User: The target is an IrrE N-terminal-like domain-containing protein, possibly just one domain of it. Where does this 76-residue minibinder sit on it?

Target: MLFHPWRWLTDRHPRIDVVWQELPGRRAGYWDGGRIIVLDPRLTQAGRRSTLAHELVHVERGLIPIDPVLLAKEERCVDEIAARQLITIDMLVDALRWCQRGTGAQLADEVWTDQHALNVRLATLTAVERRAIEDALADTEWVA

Starting binder: RRYRHKYLLEFYDAEHFTDTIERDGDDYRFEYRDNRLYIYKNGRLIKVVDLEIEDDGDVLVVYIDDDGNVEVEVEP

Computed backbone of the complex, before any changes:
């Protein structure tokens, strides 16, 4: 079943409101620790999916460390959890079949996430998952 | 062999929705209003689908081929 961050929000966290605000720098969104998730209205769909999923993982974990070292560790954990929710092995296999020599950006588009989420998913593949992908791609009928 | 373009449309506003996706040099725009999904390719309307979206968080999967044939599937 495909992961749907907007459905996840409405079903599991109906008390949280999404507020649309242009954010400074390259900040895509944040959870305020309470009832508000802020998203930048300039995000693409892939950016919105990735950012909302990331913030909802923060909500589910309920933790926003103040200490910068602990915050960095929490962000890495949240990144991996969100990327695994956003990108299944089946999605990744399908995308790789379409992008036989595609760029990272093309592959991210095929799985409807930003580049960061894709990079995290690939970097955190388990041995079992790698084998599943290799087995699924063993028939190399690539587009010529 | 025809490449089938698959698009997710996650409705963050069930009353009125618009989104744009660039794929392979083509711009696709999706607009939902008045129980209709309007699909544009490079500014030209290619399909209108009658459907009802009840809640924020509902998801459609839209398949578009190179000939402009459109299939829409509601994701449960």
């Amino acid at each position: 079943m495909l992961f749907h961050p907007w459905r996840w929000l409405t079903d599991r966290h109906p008390r949280i409101d999404v507020v649309w605000q242009e954010l400074p720098g390259r900040r895509a969104g944040y959870w305020d620790g309470g009832r508000i998730i802020v998203l930048d209205p300039r995000l693409t769909q892939a950016g919105r999916r990735s950012t909302l999923a990331h913030e909802l993982v923060h909500v589910e974990r309920g933790l926003i460390p103040i200490d910068p070292v602990l915050l960095a560790k929490e962000e890495r954990c949240v990144d991996e959890i969100a990327a695994r929710q956003l990108i299944t092995i089946d999605m990744l296999v399908d995308a790789l079949r379409w992008c036989q020599r595609g760029t990272g950006a093309q592959l991210a588009d095929e799985v409807w996430t930003d580049q960061h989420a894709l990079n995290v998913r690939l970097a955190t593949l388990t041995a079992v998952e790698r084998r599943a992908i290799e087995d699924a791609l063993a028939d190399t009928e690539w587009v010529a | 062999r025809r490449y089938r373009h698959k698009y997710l449309l996650e409705f963050y506003d069930a009353e009125h929705f618009t989104d744009t996706i660039e794929r392979d040099g083509d711009d696709y725009r999706f607009e939902y209003r008045d129980n209709r999904l309007y699909i544009y390719k490079n500014g030209r309307l290619i399909k209108v689908v009658d459907l009802e979206i009840e809640d924020d968080g509902d998801v459609l999967v839209v398949y578009i081929d190179d000939d402009g044939n459109v299939e829409v599937e509601v994701e449960p």

Reply: The site spans the target's N-terminal stretch, a helix bearing Gln45, Arg48 and Arg49, and the region around Trp98 and Trp112. All structures and binding effects here are computed, not measured.

User: Evaluate the effect of binder Gly57 to Ala on affinity.

Reply: Predicted affinity decreases. This loop glycine only grazes target Trp6 and Arg7, and the variant cannot be placed reliably, so contacts do not explain the loss. The starting design remains the current lead.

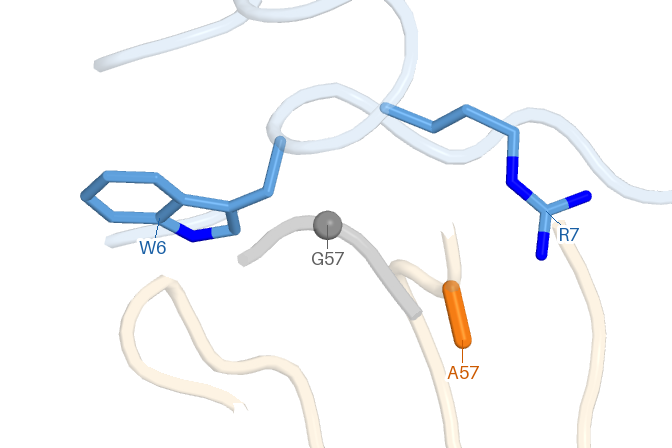
Gly57 to Ala overlaid on the earlier pose near target Trp6 and Arg7, with the old residue gray, the new orange and the target blue. The close-ups each come from a single predicted structure, whose polar contacts are dashed; the description keeps to bonds found in a majority of the models.

User: Does Lys6 to Phe with Asp19 to Val reduce the binder's hold?

Reply: Yes, the predicted hold is reduced, so neither is kept. Lys6, on the first strand, rests against target Trp112, while Asp19, on the second, forms a salt bridge with target Arg48. The variant has no dependable pose, and this step cannot apportion blame.

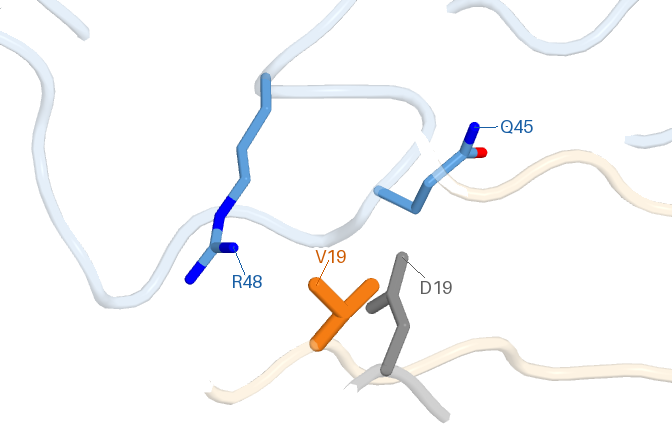
Asp19 to Val beside target Gln45 and Arg48.

User: Does Val59 to Gln weaken or strengthen the binder's grip?

Reply: It strengthens the modelled grip. On the sixth strand, valine touches target His4. Glutamine keeps that contact, reaches target Leu2 and hydrogen-bonds to the backbone of target Phe3, so its longer, polar side chain probably suits this loop. Binder Lys6 and Asp19 also gain hydrogen bonds. This becomes the current lead.

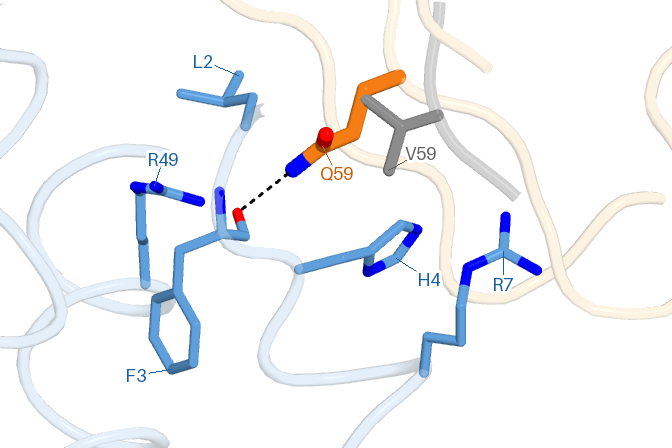
Val59 to Gln among target Leu2, Phe3 and His4.

User: What does binder Glu10 to Leu do to affinity?

Reply: Predicted affinity falls sharply. This first-strand glutamate pairs with target Arg49 and lies against target His4, Pro5, Trp6 and Gln45. Leucine cannot form that salt bridge, which may be why no reliable pose emerges. Glu10 stays.

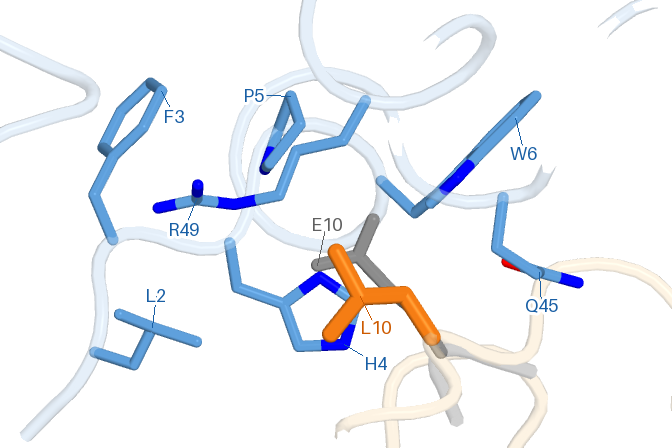
Glu10 to Leu near target His4, Pro5, Trp6, Gln45 and Arg49.

User: Does Asp19 to Val alone reduce the binder's hold?

Reply: Yes, the computed hold is reduced, and placement becomes uncertain. Aspartate bridges to target Arg48 and hydrogen-bonds to the backbone of target Gln45. Valine's nonpolar side chain likely fits poorly there, and it is dropped.

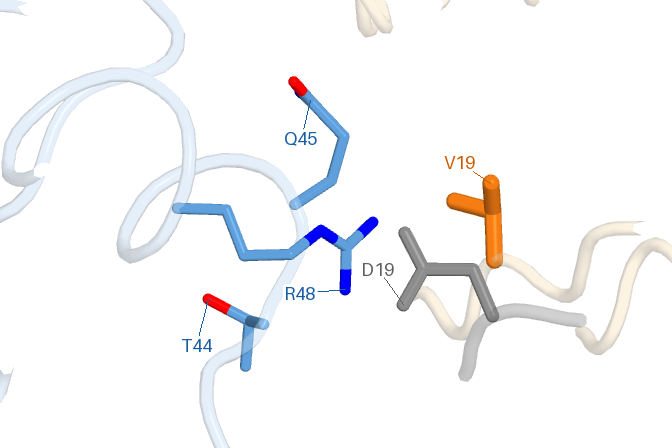
Asp19 to Val overlaid on the earlier pose near target Thr44, Gln45 and Arg48.

User: Do Lys6 to Phe and Gly57 to Ala together weaken or strengthen the binder's grip?

Reply: They weaken the predicted grip. Phenylalanine still meets target Trp112, but the backbone hydrogen bond to it disappears, as does the one from binder position 57 to target Arg7. New contacts elsewhere apparently fail to compensate, and the current lead stands.

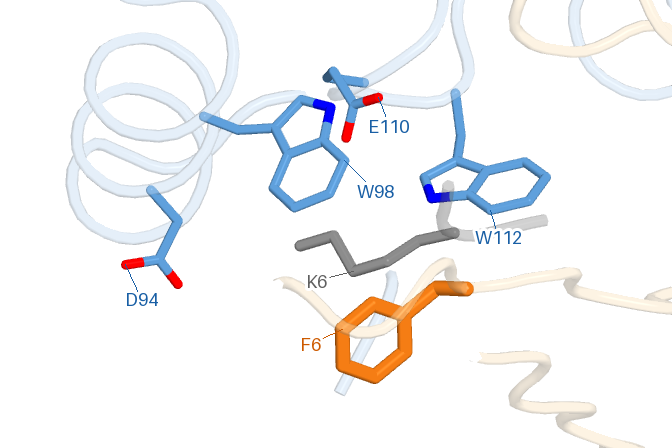
Lys6 to Phe among target Asp94, Trp98, Glu110 and Trp112.

User: Evaluate binder Glu10 to Val.

Reply: Expected affinity decreases. Valine touches target Trp6 and makes a backbone hydrogen bond to target Gln45, but the bridge to target Arg49 is gone. Binder Gln59 also loses its links to target Leu2 and Phe3. The substitution is discarded.

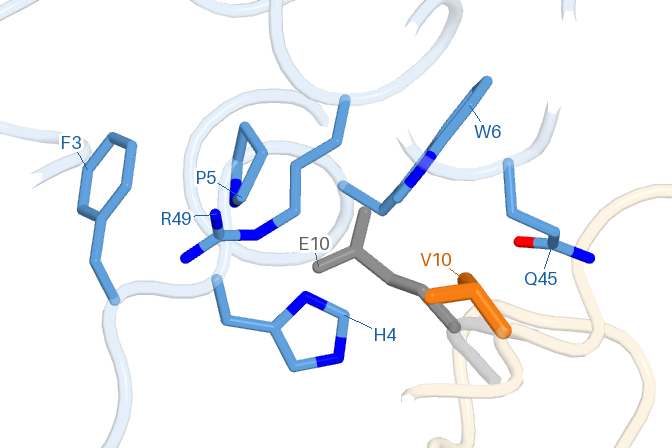
Glu10 to Val near target Trp6, Gln45 and Arg49.

User: Does Glu10 to Asp reduce the binder's hold?

Reply: Yes, the modelled hold is reduced. Aspartate keeps the charge but is one carbon shorter, losing the bridge to target Arg49 and merely brushing target Trp6 and Gln45. Reach seems to matter alongside charge, so glutamate remains.

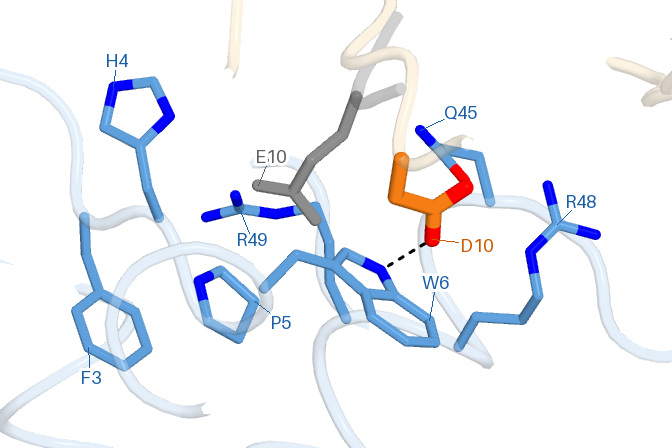
Glu10 to Asp near target Trp6, Gln45, Arg48 and Arg49.

User: Do Tyr7 to Trp and Gly57 to Tyr weaken or strengthen the binder's grip?

Reply: They strengthen the computed grip, and both enter the current lead. Either ring at binder position 7, on the first strand, only skims target Trp112. Tyr57 trades glycine's backbone hydrogen bond to target Arg7 for one to target His4, and lies against target His4, Trp6, Arg7 and Thr10. That added surface may help, though neither substitution is tested alone.

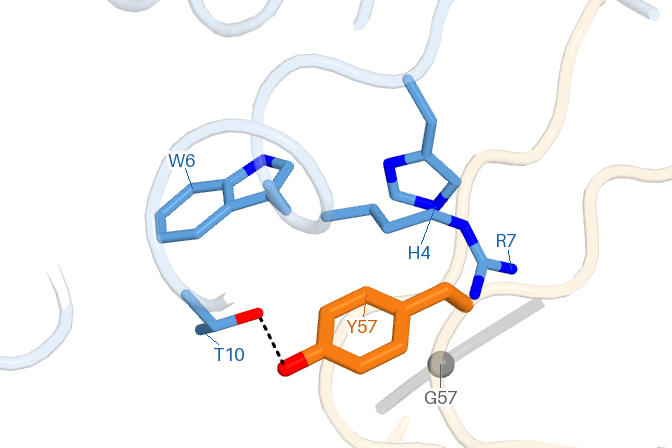
Gly57 to Tyr beside target His4, Trp6, Arg7 and Thr10.

User: How do binder Glu54 to Asp and Asp58 to Tyr affect affinity?

Reply: Predicted affinity decreases, so both are dropped. Loop position 54 makes no lasting target contact either way. Tyr58 gains a backbone hydrogen bond to target His4, which aspartate only grazes, while binder Tyr57 loses its own. The exchange may be unfavorable.

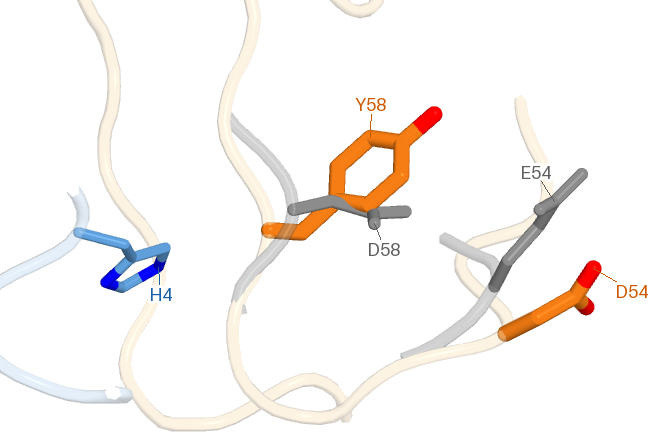
Asp58 to Tyr and Glu54 to Asp with target His4.

User: Do Lys6 to Arg and Trp7 to Phe reduce the binder's hold?

Reply: No, the predicted hold becomes firmer, and both join the current lead. Arginine loses lysine's backbone hydrogen bond to target Trp112 but still rests against that residue, adding contact with target Trp98 and salt bridges to target Asp94 and Glu110. Its flat, charged tip plausibly suits this acidic, aromatic patch. Binder Phe7 stays peripheral, though its contribution cannot be separated.

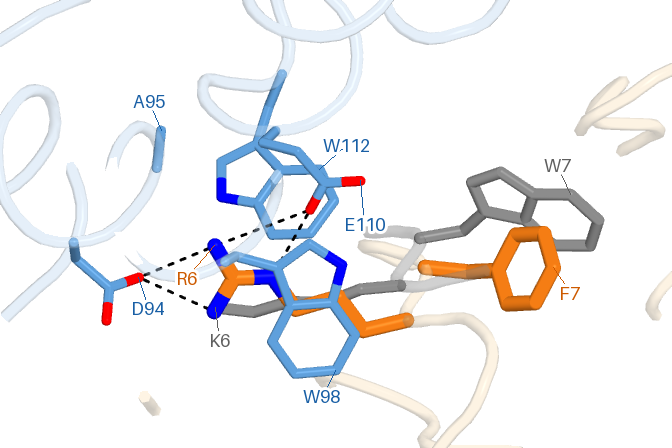
Lys6 to Arg and Trp7 to Phe near target Asp94, Trp98, Glu110 and Trp112.

User: Do Glu10 to Arg and Asp19 to Asn weaken or strengthen the binder's grip?

Reply: They greatly weaken the modelled grip, leaving no trustworthy pose. The acids that pair with target Arg49 and Arg48 are both removed, and the added positive charge probably repels those arginines. Neither is kept.

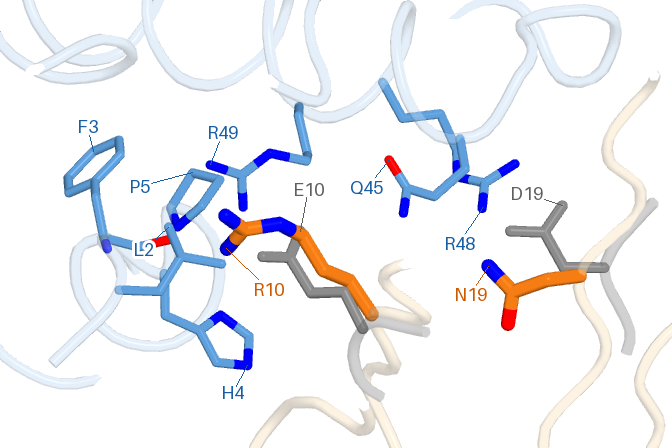
Glu10 to Arg and Asp19 to Asn overlaid on the earlier pose near target Gln45, Arg48 and Arg49.

User: Evaluate binder Lys41 to Arg with Tyr63 to Trp.

Reply: Computed affinity decreases. Position 41, on the fourth strand, has no stable target contact, and either ring at 63, on the sixth, meets target Trp98. Binder Arg6 even gains a hydrogen bond, so the contacts leave this unexplained. The current lead stands.

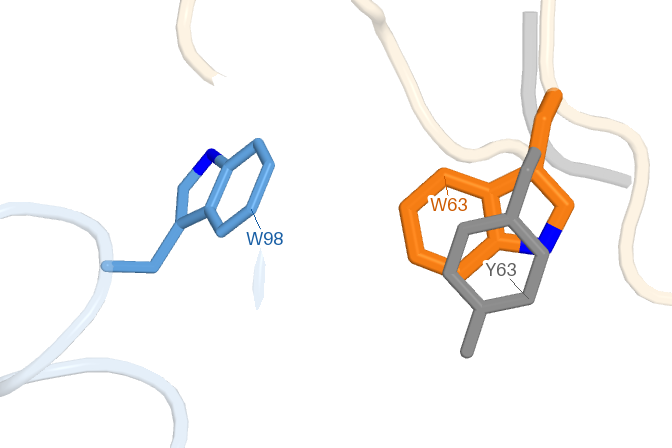
Tyr63 to Trp beside target Trp98.

User: Do Asp58 to Tyr and Glu71 to Lys reduce the binder's hold?

Reply: No, the expected hold is about the same. Before and after, position 58 just brushes target His4 and Arg7, while 71, on the seventh strand, has no lasting target partner. Neither is carried forward.

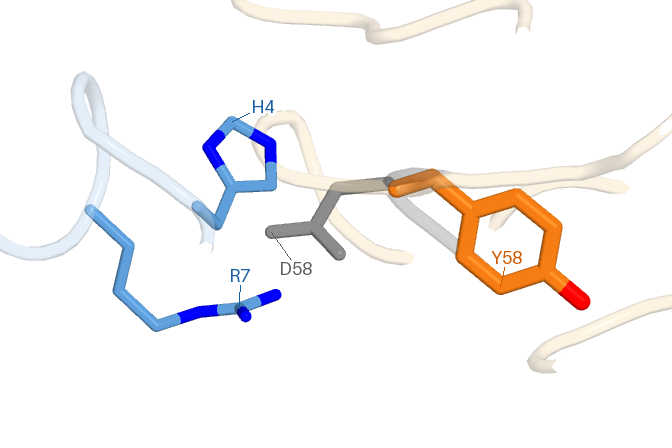
Asp58 to Tyr near target His4 and Arg7.

User: Does Asp58 to Asn weaken or strengthen the binder's grip?

Reply: Neither, the predicted grip is essentially unchanged. Both residues only skim target His4 and Arg7, suggesting this charge matters little. Asp58 stays.

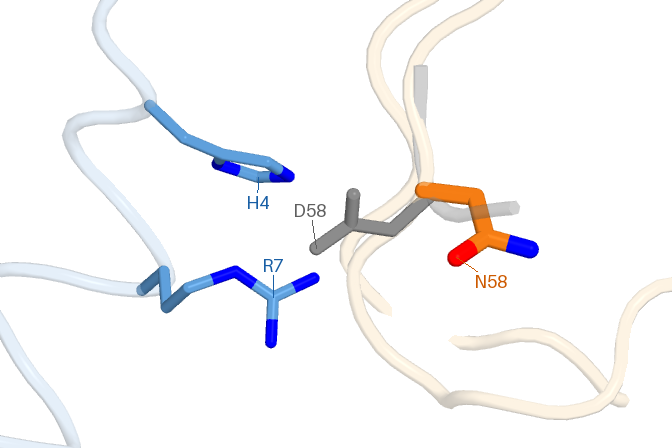
Asp58 to Asn near target His4 and Arg7.

User: What does binder Leu51 to Val do to affinity?

Reply: It has no discernible predicted effect. This loop position does not steadily engage the target with either side chain, and leucine is retained.

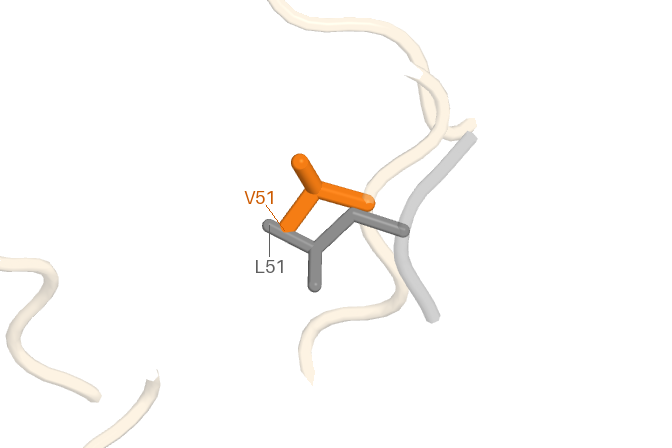
Leu51 to Val, with no target residue close enough to draw.

User: Which design is best overall?

Reply: The current lead, carrying Lys6 to Arg, Tyr7 to Phe, Gly57 to Tyr and Val59 to Gln, is predicted to bind far better than the start, with a confidently modelled interface.

Final binder: RRYRHRFLLEFYDAEHFTDTIERDGDDYRFEYRDNRLYIYKNGRLIKVVDLEIEDDYDQLVVYIDDDGNVEVEVEP

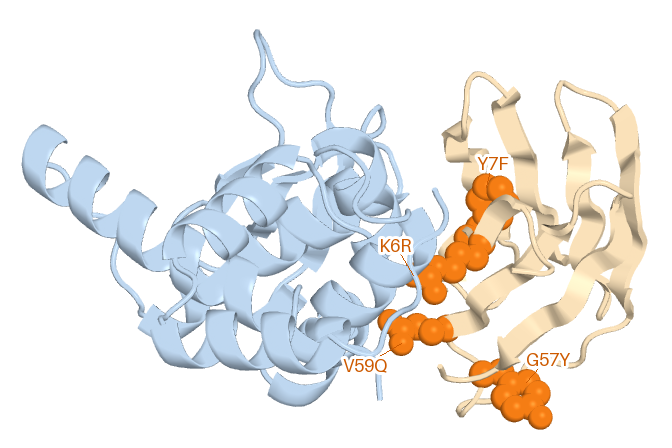
The final complex, with the target pale blue, the binder pale orange and side chains that differ from the start as orange spheres.

User: What does this target want from a binder?

Reply: The predictions favor acids facing the target's arginines: binder Glu10 for target Arg49, and binder Asp19 for target Arg48. They also favor binder Gln59 for reaching the target's N-terminal backbone. Binder Arg6, at the acidic, aromatic patch, and Tyr57 each arrive in a favorable pair, although Tyr57 is not among the final model's main contacts.

Binder Leu8, Tyr12 and Tyr63 supply nonpolar and aromatic surface against the target's tryptophans, while binder Arg1 meets target Trp98 and binder Arg23 pairs with target Asp109.

On the binder, the predictions argue against shortening Glu10, removing either key acid, or putting alanine at 57. Phenylalanine at 6 appears only in losing pairs, and the substitutions tried at 41, 51, 54, 58, 63 and 71, mostly in pairs, bring no predicted gain.